# Design review: a minibinder against a gp53-like tail fiber domain

The starting design is a 78-residue minibinder with four helices, and the model cannot place it on the target with any confidence. The target is the putative tail fiber protein gp53-like C-terminal domain-containing protein from Enterobacteriaceae, possibly represented here by a single domain.

Target sequence: MTGVFDSNGYLKIPAIIGGVKKTLIIQWGQGNNTPSATSQTSYPIPFPEKVFQVIPIGFQVAGNQQSFVTLNSTTPLDKFTWNGFFVPGGTAPSLSSQAGQVSCRYIVIGW

Starting design: NLYRELASYVQITEEQLQNMERQAEMAKERLAKESPEDGEEFMSIMRNAISFMKARRDSPEAKSVYIIFAATLAVLQQ

Computed backbone of the complex, before any changes:
Amino acid sequence: MTGVFDSNGYLKIPAIIGGVKKTLIIQWGQGNNTPSATSQTSYPIPFPEKVFQVIPIGFQVAGNQQSFVTLNSTTPLDKFTWNGFFVPGGTAPSLSSQAGQVSCRYIVIGW
Amino acid sequence: NLYRELASYVQITEEQLQNMERQAEMAKERLAKESPEDGEEFMSIMRNAISFMKARRDSPEAKSVYIIFAATLAVLQQ
Repeated sequence: MTGVFDSNGYLKIPAIIGGVKKTLIIQWGQGNNTPSATSQTSYPIPFPEKVFQVIPIGFQVAGNQQSFVTLNSTTPLDKFTWNGFFVPGGTAPSLSSQAGQVSCRYIVIGW
Repeated sequence: NLYRELASYVQITEEQLQNMERQAEMAKERLAKESPEDGEEFMSIMRNAISFMKARRDSPEAKSVYIIFAATLAVLQQ
């Protein structure tokens, strides 16, 4: 059994998936948005074969604002891409391209 | 953050933990056919997680662990 139990970490679990012995990997962490409209967040380790599911949650530090994130359609083995939105004063969402304005916390499962 | 808020609505019952243990035993049996050592490692991880959830049922930490391990077992049943 191998794992890194930190704020960005992972756990490896032996398992049978689809009738075949695999190493199930659960990872978690946080990424921050970049000046570009699309942000990338690398997993602590790459998946050997497949990303099954990314579960992202938007997070914003500023007090009276809200945020959310959307995933892009790709599932690379080493990262995921996302867009961050903020809602100033609870009105229409704005796509964030200001670095650090929106954070994305996540859990990802794969093998 | 949002997923900790969602986890706060989770209520861990004794029935859910018993079901989780049964599902883990089924997955362990398949794995043990390939490797008895890996089967024991898997079951040790699952039993430790279940024990933690039993002891701290109402805590946000146990509810987060529950969501992760329930999702893990759902993947293993495919």

All structures and binding effects described here are computed predictions, not laboratory measurements. Each candidate is made from the best design so far, called the reference, and compared with it. Mutations are always in the binder.

## Candidate 1

The mutation is D to Y at position 38, in helix 3. Without a reliable pose, D38 has no assignable contacts.

The predicted effect is negative, and the starting design remains the reference. The variant cannot be placed either, so no contacts explain the result.

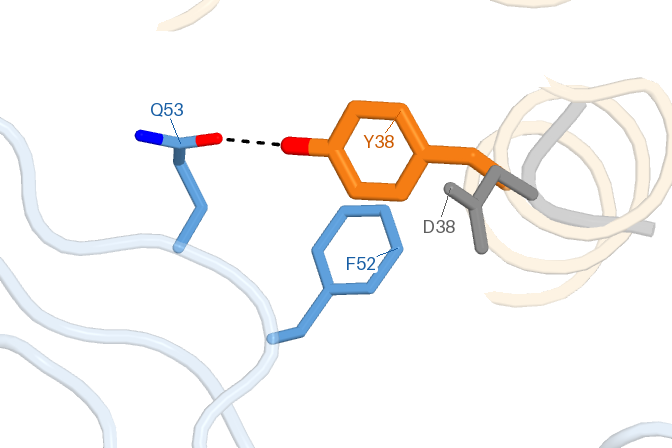
D to Y at position 38 near target F52 and Q53, with the old binder overlaid on the new pose, the old side chain gray, the new one orange and target residues blue. Throughout, dashed lines are the polar contacts of just the one model drawn; a bond that most other predictions lack is treated as absent in the text.

## Candidate 2

This candidate combines N to D at position 1, R to Q at position 4 in helix 1, E to W at position 34 in helix 2, and Q to I at position 78. None of the original residues has a defined target partner.

By the model, it is less likely to bind, and the mutations are dropped. Its placement stays uncertain, leaving the cause open.

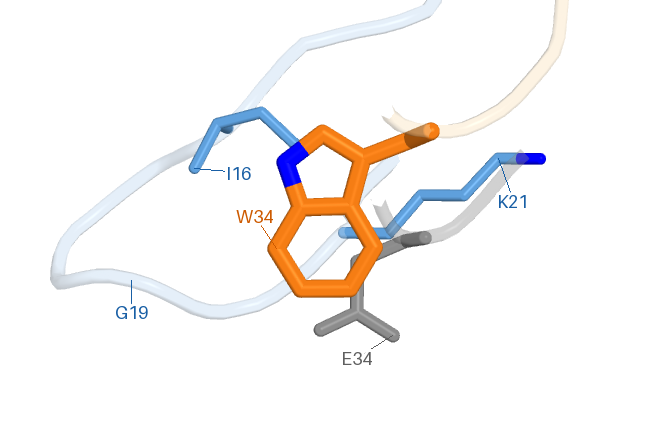
E to W at position 34, with target I16, G19 and K21.

## Candidate 3

Each helix receives a mutation: Y to F at position 3, R to E at position 30, M to F at position 46, and T to A at position 72. Again, the old residues have no contacts that can be trusted.

Predicted affinity increases, and this becomes the reference. The binder now has a defined pose, with F3 against target I107, E30 against target I16 and F46 against target I13, while A72 grazes target I13, L24 and I26. All these partners are hydrophobic strand residues. Removing hydroxyl groups at positions 3 and 72 plausibly suits such a surface, although the gain belongs to the whole set.

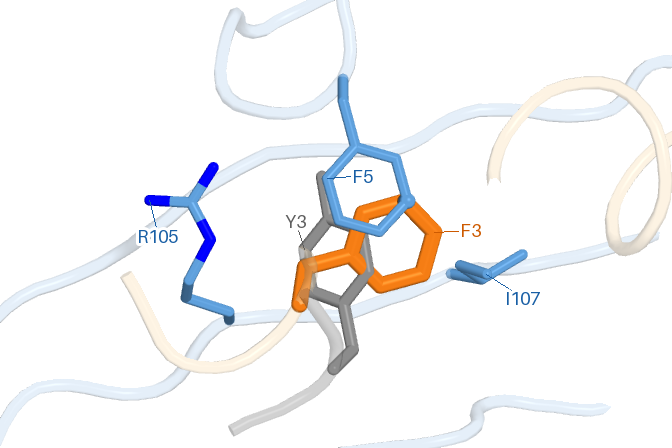
Y to F at position 3 near target F5, R105 and I107, with the old binder overlaid on the new pose.

## Candidate 4

The mutations are L to M at position 2, in helix 1, and A to G at position 49, in helix 3. L2 only brushes target R105, and A49 has no lasting target contact.

The predicted effect is positive, so both are kept. M2 rests on target W28 and makes a backbone hydrogen bond to target R105. G49 remains out of contact, but nearby binder I45 now meets target I13. Methionine's flexibility or a small adjustment of helix 3 could be responsible.

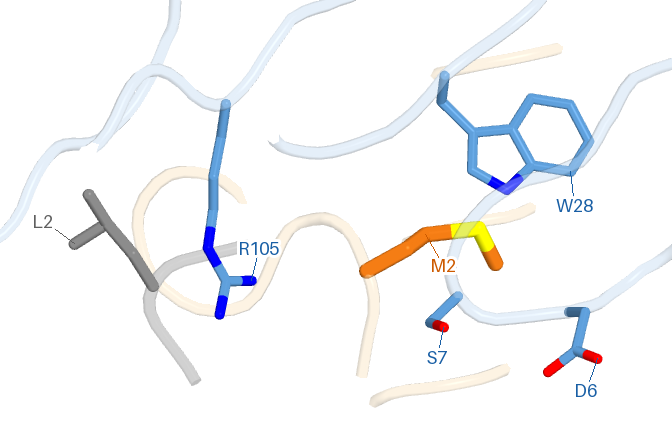
L to M at position 2 near target D6, S7, W28 and R105, with the old binder overlaid on the new pose.

## Candidate 5

Here the change is A to V at position 72, where helix 4 lightly contacts target I13, L24 and I26.

Predicted affinity decreases sharply, and A72 stays. Valine presses against those same residues, and binder M2 gains contacts with target I57, R105 and Y106. However, binder E30, F46 and I68 lose their packing against target I16, I13 and I26, respectively. The branched side chain probably props the helices away from the surface. Threonine, the starting residue here, has a similar shape.

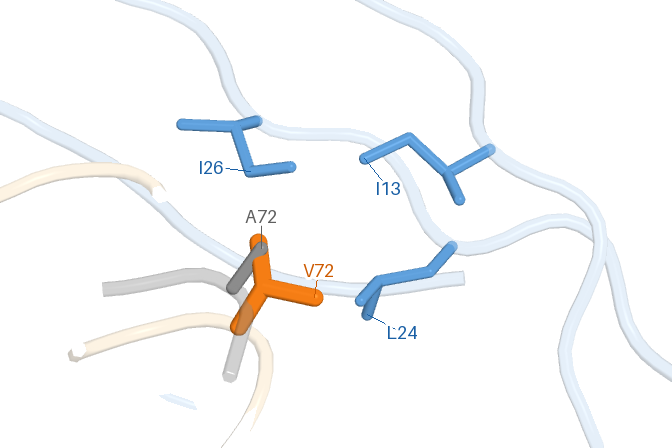
A to V at position 72, with target I13, L24 and I26.

## Candidate 6

This candidate pairs M to I at position 2 with A to L at position 71, in helix 4. M2 has its contact with target W28 and backbone hydrogen bond to target R105, while A71 just reaches target I109.

Predicted affinity is about unchanged, and the reference stands. I2 trades methionine's contacts for target I57, R105, Y106 and I107, and L71 lies against target I107 and I109. Binder N1 gains target S7, while binder I45 loses its packing with target I13. These gains and losses may cancel.

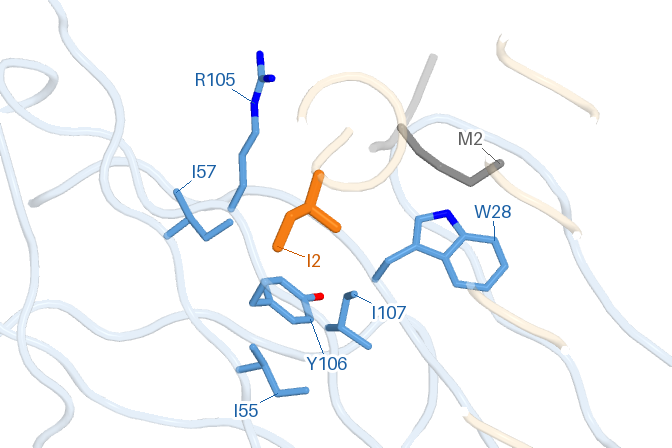
M to I at position 2 near target W28, I57, R105, Y106 and I107, with the old binder overlaid on the new pose.

## Candidate 7

The mutations are N to S at position 1, M to I at position 2, and Q to N at position 16. N1 skims target R105, M2 engages target W28 and R105, and Q16 in helix 2 has no regular partner.

The model finds this candidate more likely to bind, making it the reference. S1 lightly touches target S7 and R105, and N16 stays off the interface. I2 again nestles among target I57, R105, Y106 and I107, and binder I45 again loosens from target I13. Isoleucine seems to fit this patch, but it also appears in the neutral candidate 6 and cannot take sole credit.

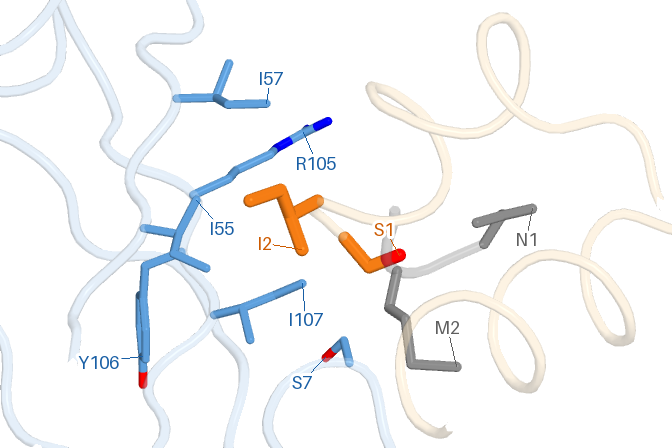
M to I at position 2 and N to S at position 1 near target S7, I57, R105, Y106 and I107, with the old binder overlaid on the new pose.

## Candidate 8

Helix 1 takes I to Y at position 2, F to W at position 3, and L to I at position 6, while helix 4 takes V to L at position 75. Beforehand, I2 occupies the patch just described, F3 contacts target W28 and I107, L6 meets target I57, and V75 sits against target F52 and I109.

The predicted effect is strongly negative, and nothing is retained. Y2 holds only target R105, through packing and a backbone hydrogen bond, and W3 has no stable contact. I6 keeps target I57, L75 shifts to target L24 and F52, and binder E5 loses target F59. The larger aromatics may be too bulky for helix 1 to seat, though no mutation is isolated.

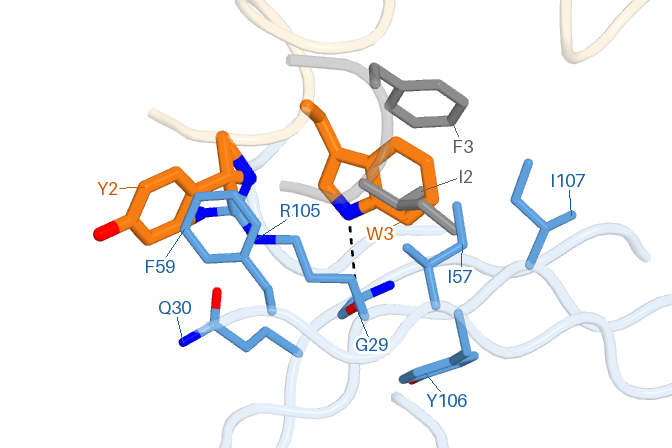
I to Y at position 2 and F to W at position 3 near target I57, F59, R105 and I107, with the old binder overlaid on the new pose.

## Candidate 9

E to N at position 30 comes with V to K at position 75. E30 leans on target I16, and V75 on target F52 and I109.

By the model, binding is far less likely, so the reference is unchanged. The binder no longer has a reliable pose. Burying lysine's charge in a hydrophobic patch is the likeliest cause, although the shorter side chain at position 30 may contribute.

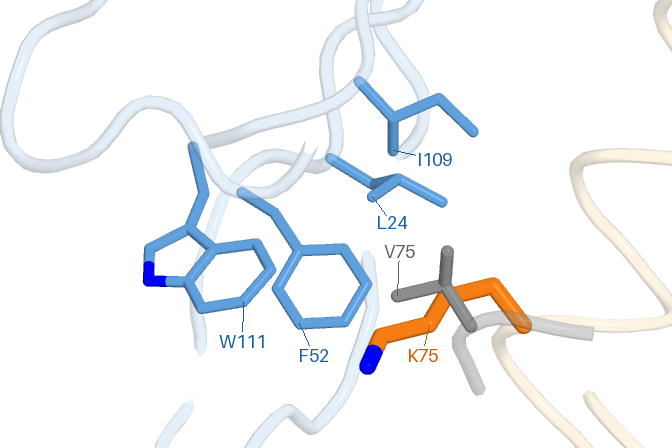
V to K at position 75, with target L24, F52, I109 and W111.

## Candidate 10

The mutations are F to Y at position 3 and E to I at position 41, in helix 3. F3 contacts target W28 and I107, and E41 contacts target P14.

Predicted affinity decreases steeply, and both are discarded. I41 still meets target P14, but Y3 keeps only target W28. Binder I2 also loses target I57 and I107, and binder E5 loses target F59. The losses cluster in helix 1, suggesting that tyrosine's hydroxyl fits poorly here. That agrees with candidate 3, though neither tests position 3 alone.

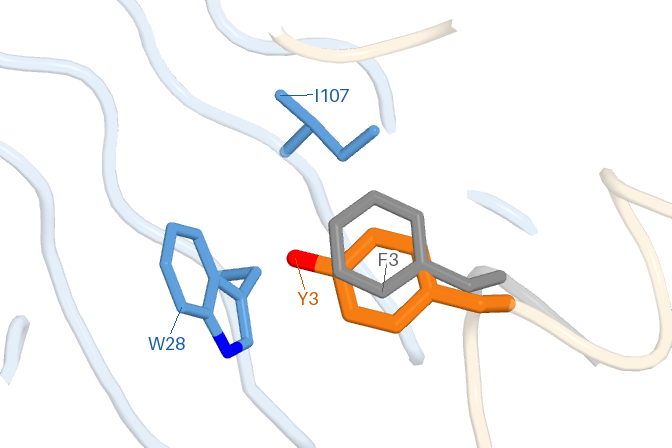
F to Y at position 3, with target W28 and I107.

## Candidate 11

The single mutation is S to K at position 8, a helix 1 site without persistent target contact.

The predicted effect is roughly neutral, and S8 stays. Lysine finds no partner either, probably remaining in solvent.

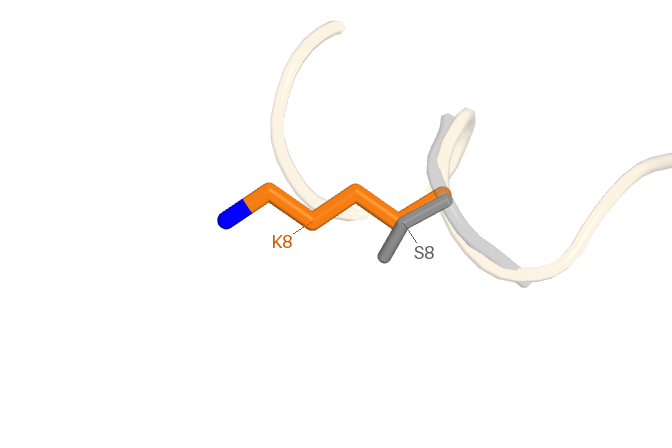
S to K at position 8, with no target residue near enough to show.

## Candidate 12

N to T at position 19, in helix 2, accompanies A to L at position 71. N19 lies outside the interface, and A71 makes only glancing contact with target I109.

Predicted affinity increases, and both mutations enter the reference. T19 has no steady partner, whereas L71 fits against target I107 and I109. Added hydrophobic burial is a reasonable explanation, but L71 also appears in the neutral candidate 6, so T19 or the surrounding sequence may matter.

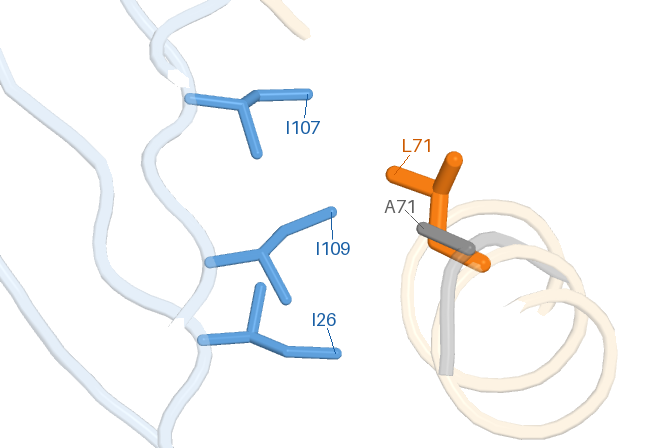
A to L at position 71, with target I26, I107 and I109.

## Candidate 13

This candidate has E to D at position 14, in helix 2, where glutamate does not consistently touch the target.

The model rates it about as likely to bind, and E14 is retained. Aspartate keeps the charge and is equally uninvolved, which probably explains the result.

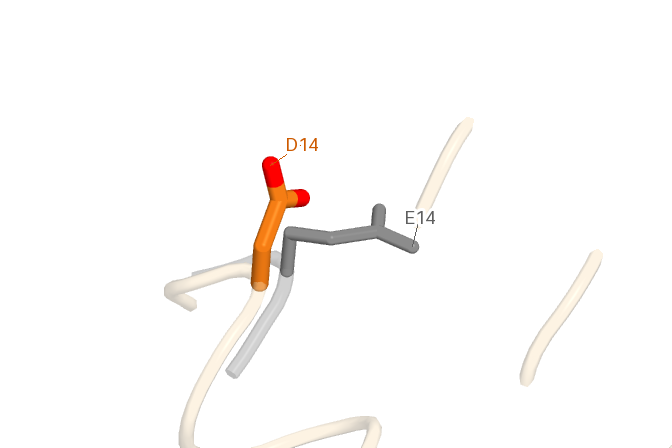
E to D at position 14, with no target residue within drawing range.

## Candidate 14

Tyrosines enter through E to Y at position 5, I to Y at position 45, and F to Y at position 46. E5 forms a salt bridge with target R105, I45 brushes target T2, K12, I13 and P14, and F46 rests on target I13.

The predicted effect is large and negative, so the reference holds. Y5 touches target I57 in place of the salt bridge, Y45 reaches target M1, and Y46 has no dependable contact. Binder E41 and I68 lose their packing with target P14 and I26, respectively. Both the lost charge pair and the bulkier, more polar helix 3 face could contribute.

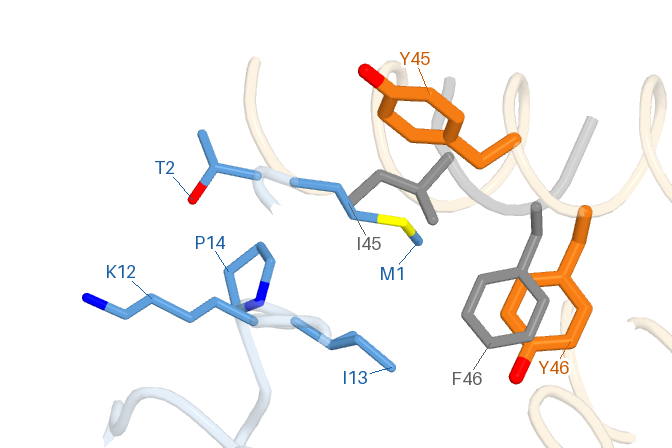
I to Y at position 45 and F to Y at position 46, with target M1, T2, K12, I13 and P14.

## Candidate 15

The pair here is E to M at position 41 and V to Y at position 75. E41 lies against target P14, and V75 against target F52 and I109.

The candidate is much less likely to bind, by the model, and is set aside. No trustworthy pose remains. Tyrosine may overfill the space that valine occupies, but a cost from replacing E41 cannot be excluded.

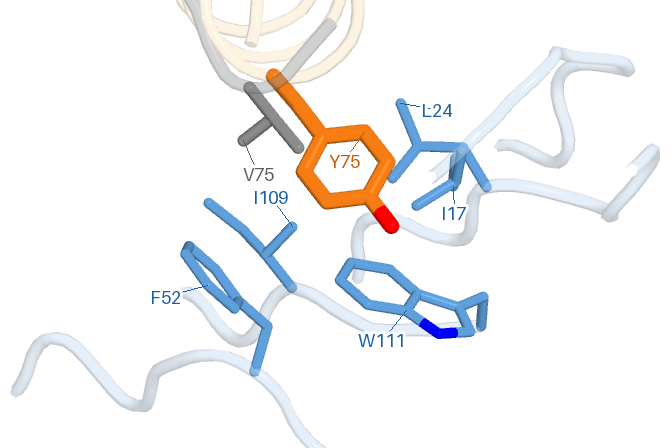
V to Y at position 75 near target I17, L24, F52, I109 and W111, with the variant overlaid on the earlier pose.

## Candidate 16

The mutation is K to Y at position 28, in helix 2. K28 has no sustained contact with the target.

The predicted effect is positive, and Y28 is carried forward. Tyrosine makes no sustained contact either, so the contacts do not explain the gain. An effect on the binder's own fold is possible.

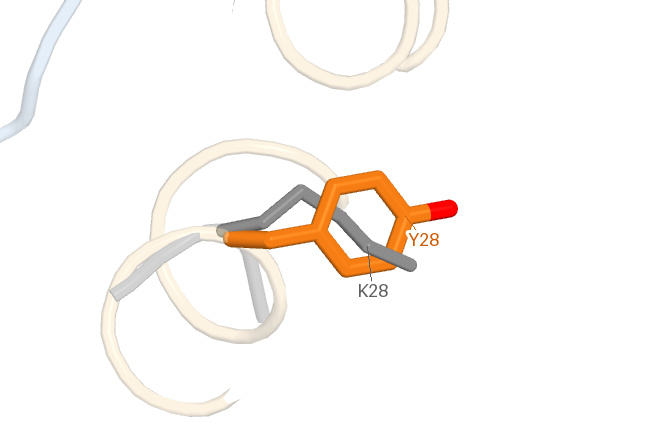
K to Y at position 28, with no target residue close enough to draw.

## Candidate 17

L to Y at position 31, in helix 2, is combined with F to P at position 46. L31 sits among target P14, A15, I16 and K21, and F46 contacts target I13.

Predicted affinity decreases greatly, and neither mutation is kept. The model can no longer place the binder confidently. Proline lacks the backbone NH that a helix uses for hydrogen bonding and probably distorts helix 3, while tyrosine may crowd leucine's site.

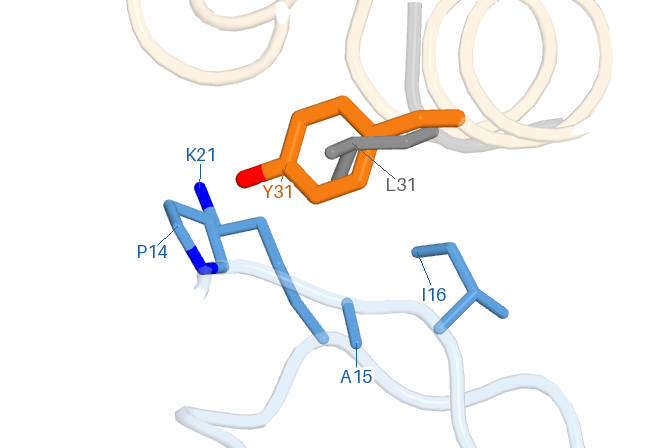
L to Y at position 31, with target P14, A15, I16 and K21.

## The resulting design and what the target wants

Candidate 16 is the best design overall. It has a confidently predicted interface and, by the model, is far more likely to bind than the start.

Final sequence: SIFRELASYVQITEENLQTMERQAEMAYEELAKESPEDGEEFMSIFRNGISFMKARRDSPEAKSVYIIFALALAVLQQ

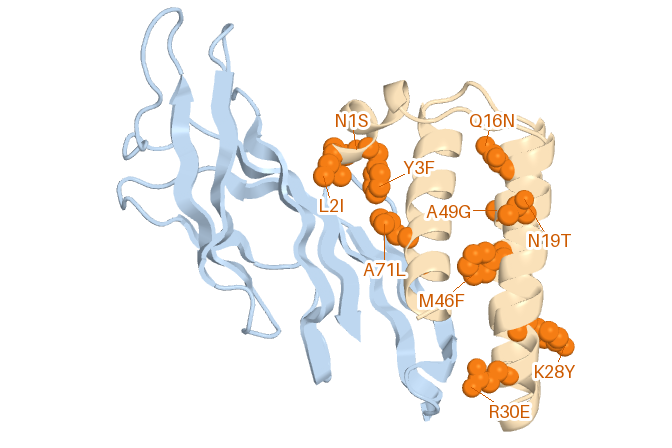
The final complex, with the target pale blue, the binder pale orange and side chains that differ from the start as orange spheres.

The predictions favor closely fitted nonpolar side chains over the target's hydrophobic strands. In helix 1, I2, F3 and L6 cover the patch around target W28, I57 and I107. In helix 4, aliphatic I68, L71, V75 and L76 cover a surface including target L24, I26, F52 and I109, with a small alanine preferred at position 72. Binder L31, F42, I45 and F46 supply hydrophobic contacts along target I13 to I16.

Acidic residues complete the modelled interface. Binder E5 and D38 form salt bridges with target R105 and K21, respectively, E41 hydrogen-bonds to the backbone of target M1, and E30 and E34 lie against target I16.

The clearest predicted penalty is for valine at position 72, which is tested alone. Combined mutations also argue against tyrosine or tryptophan at position 3, tyrosine or proline at position 46, and larger or charged residues at position 75. Overall, the predictions favor side chains that fill the available space without displacing neighboring contacts.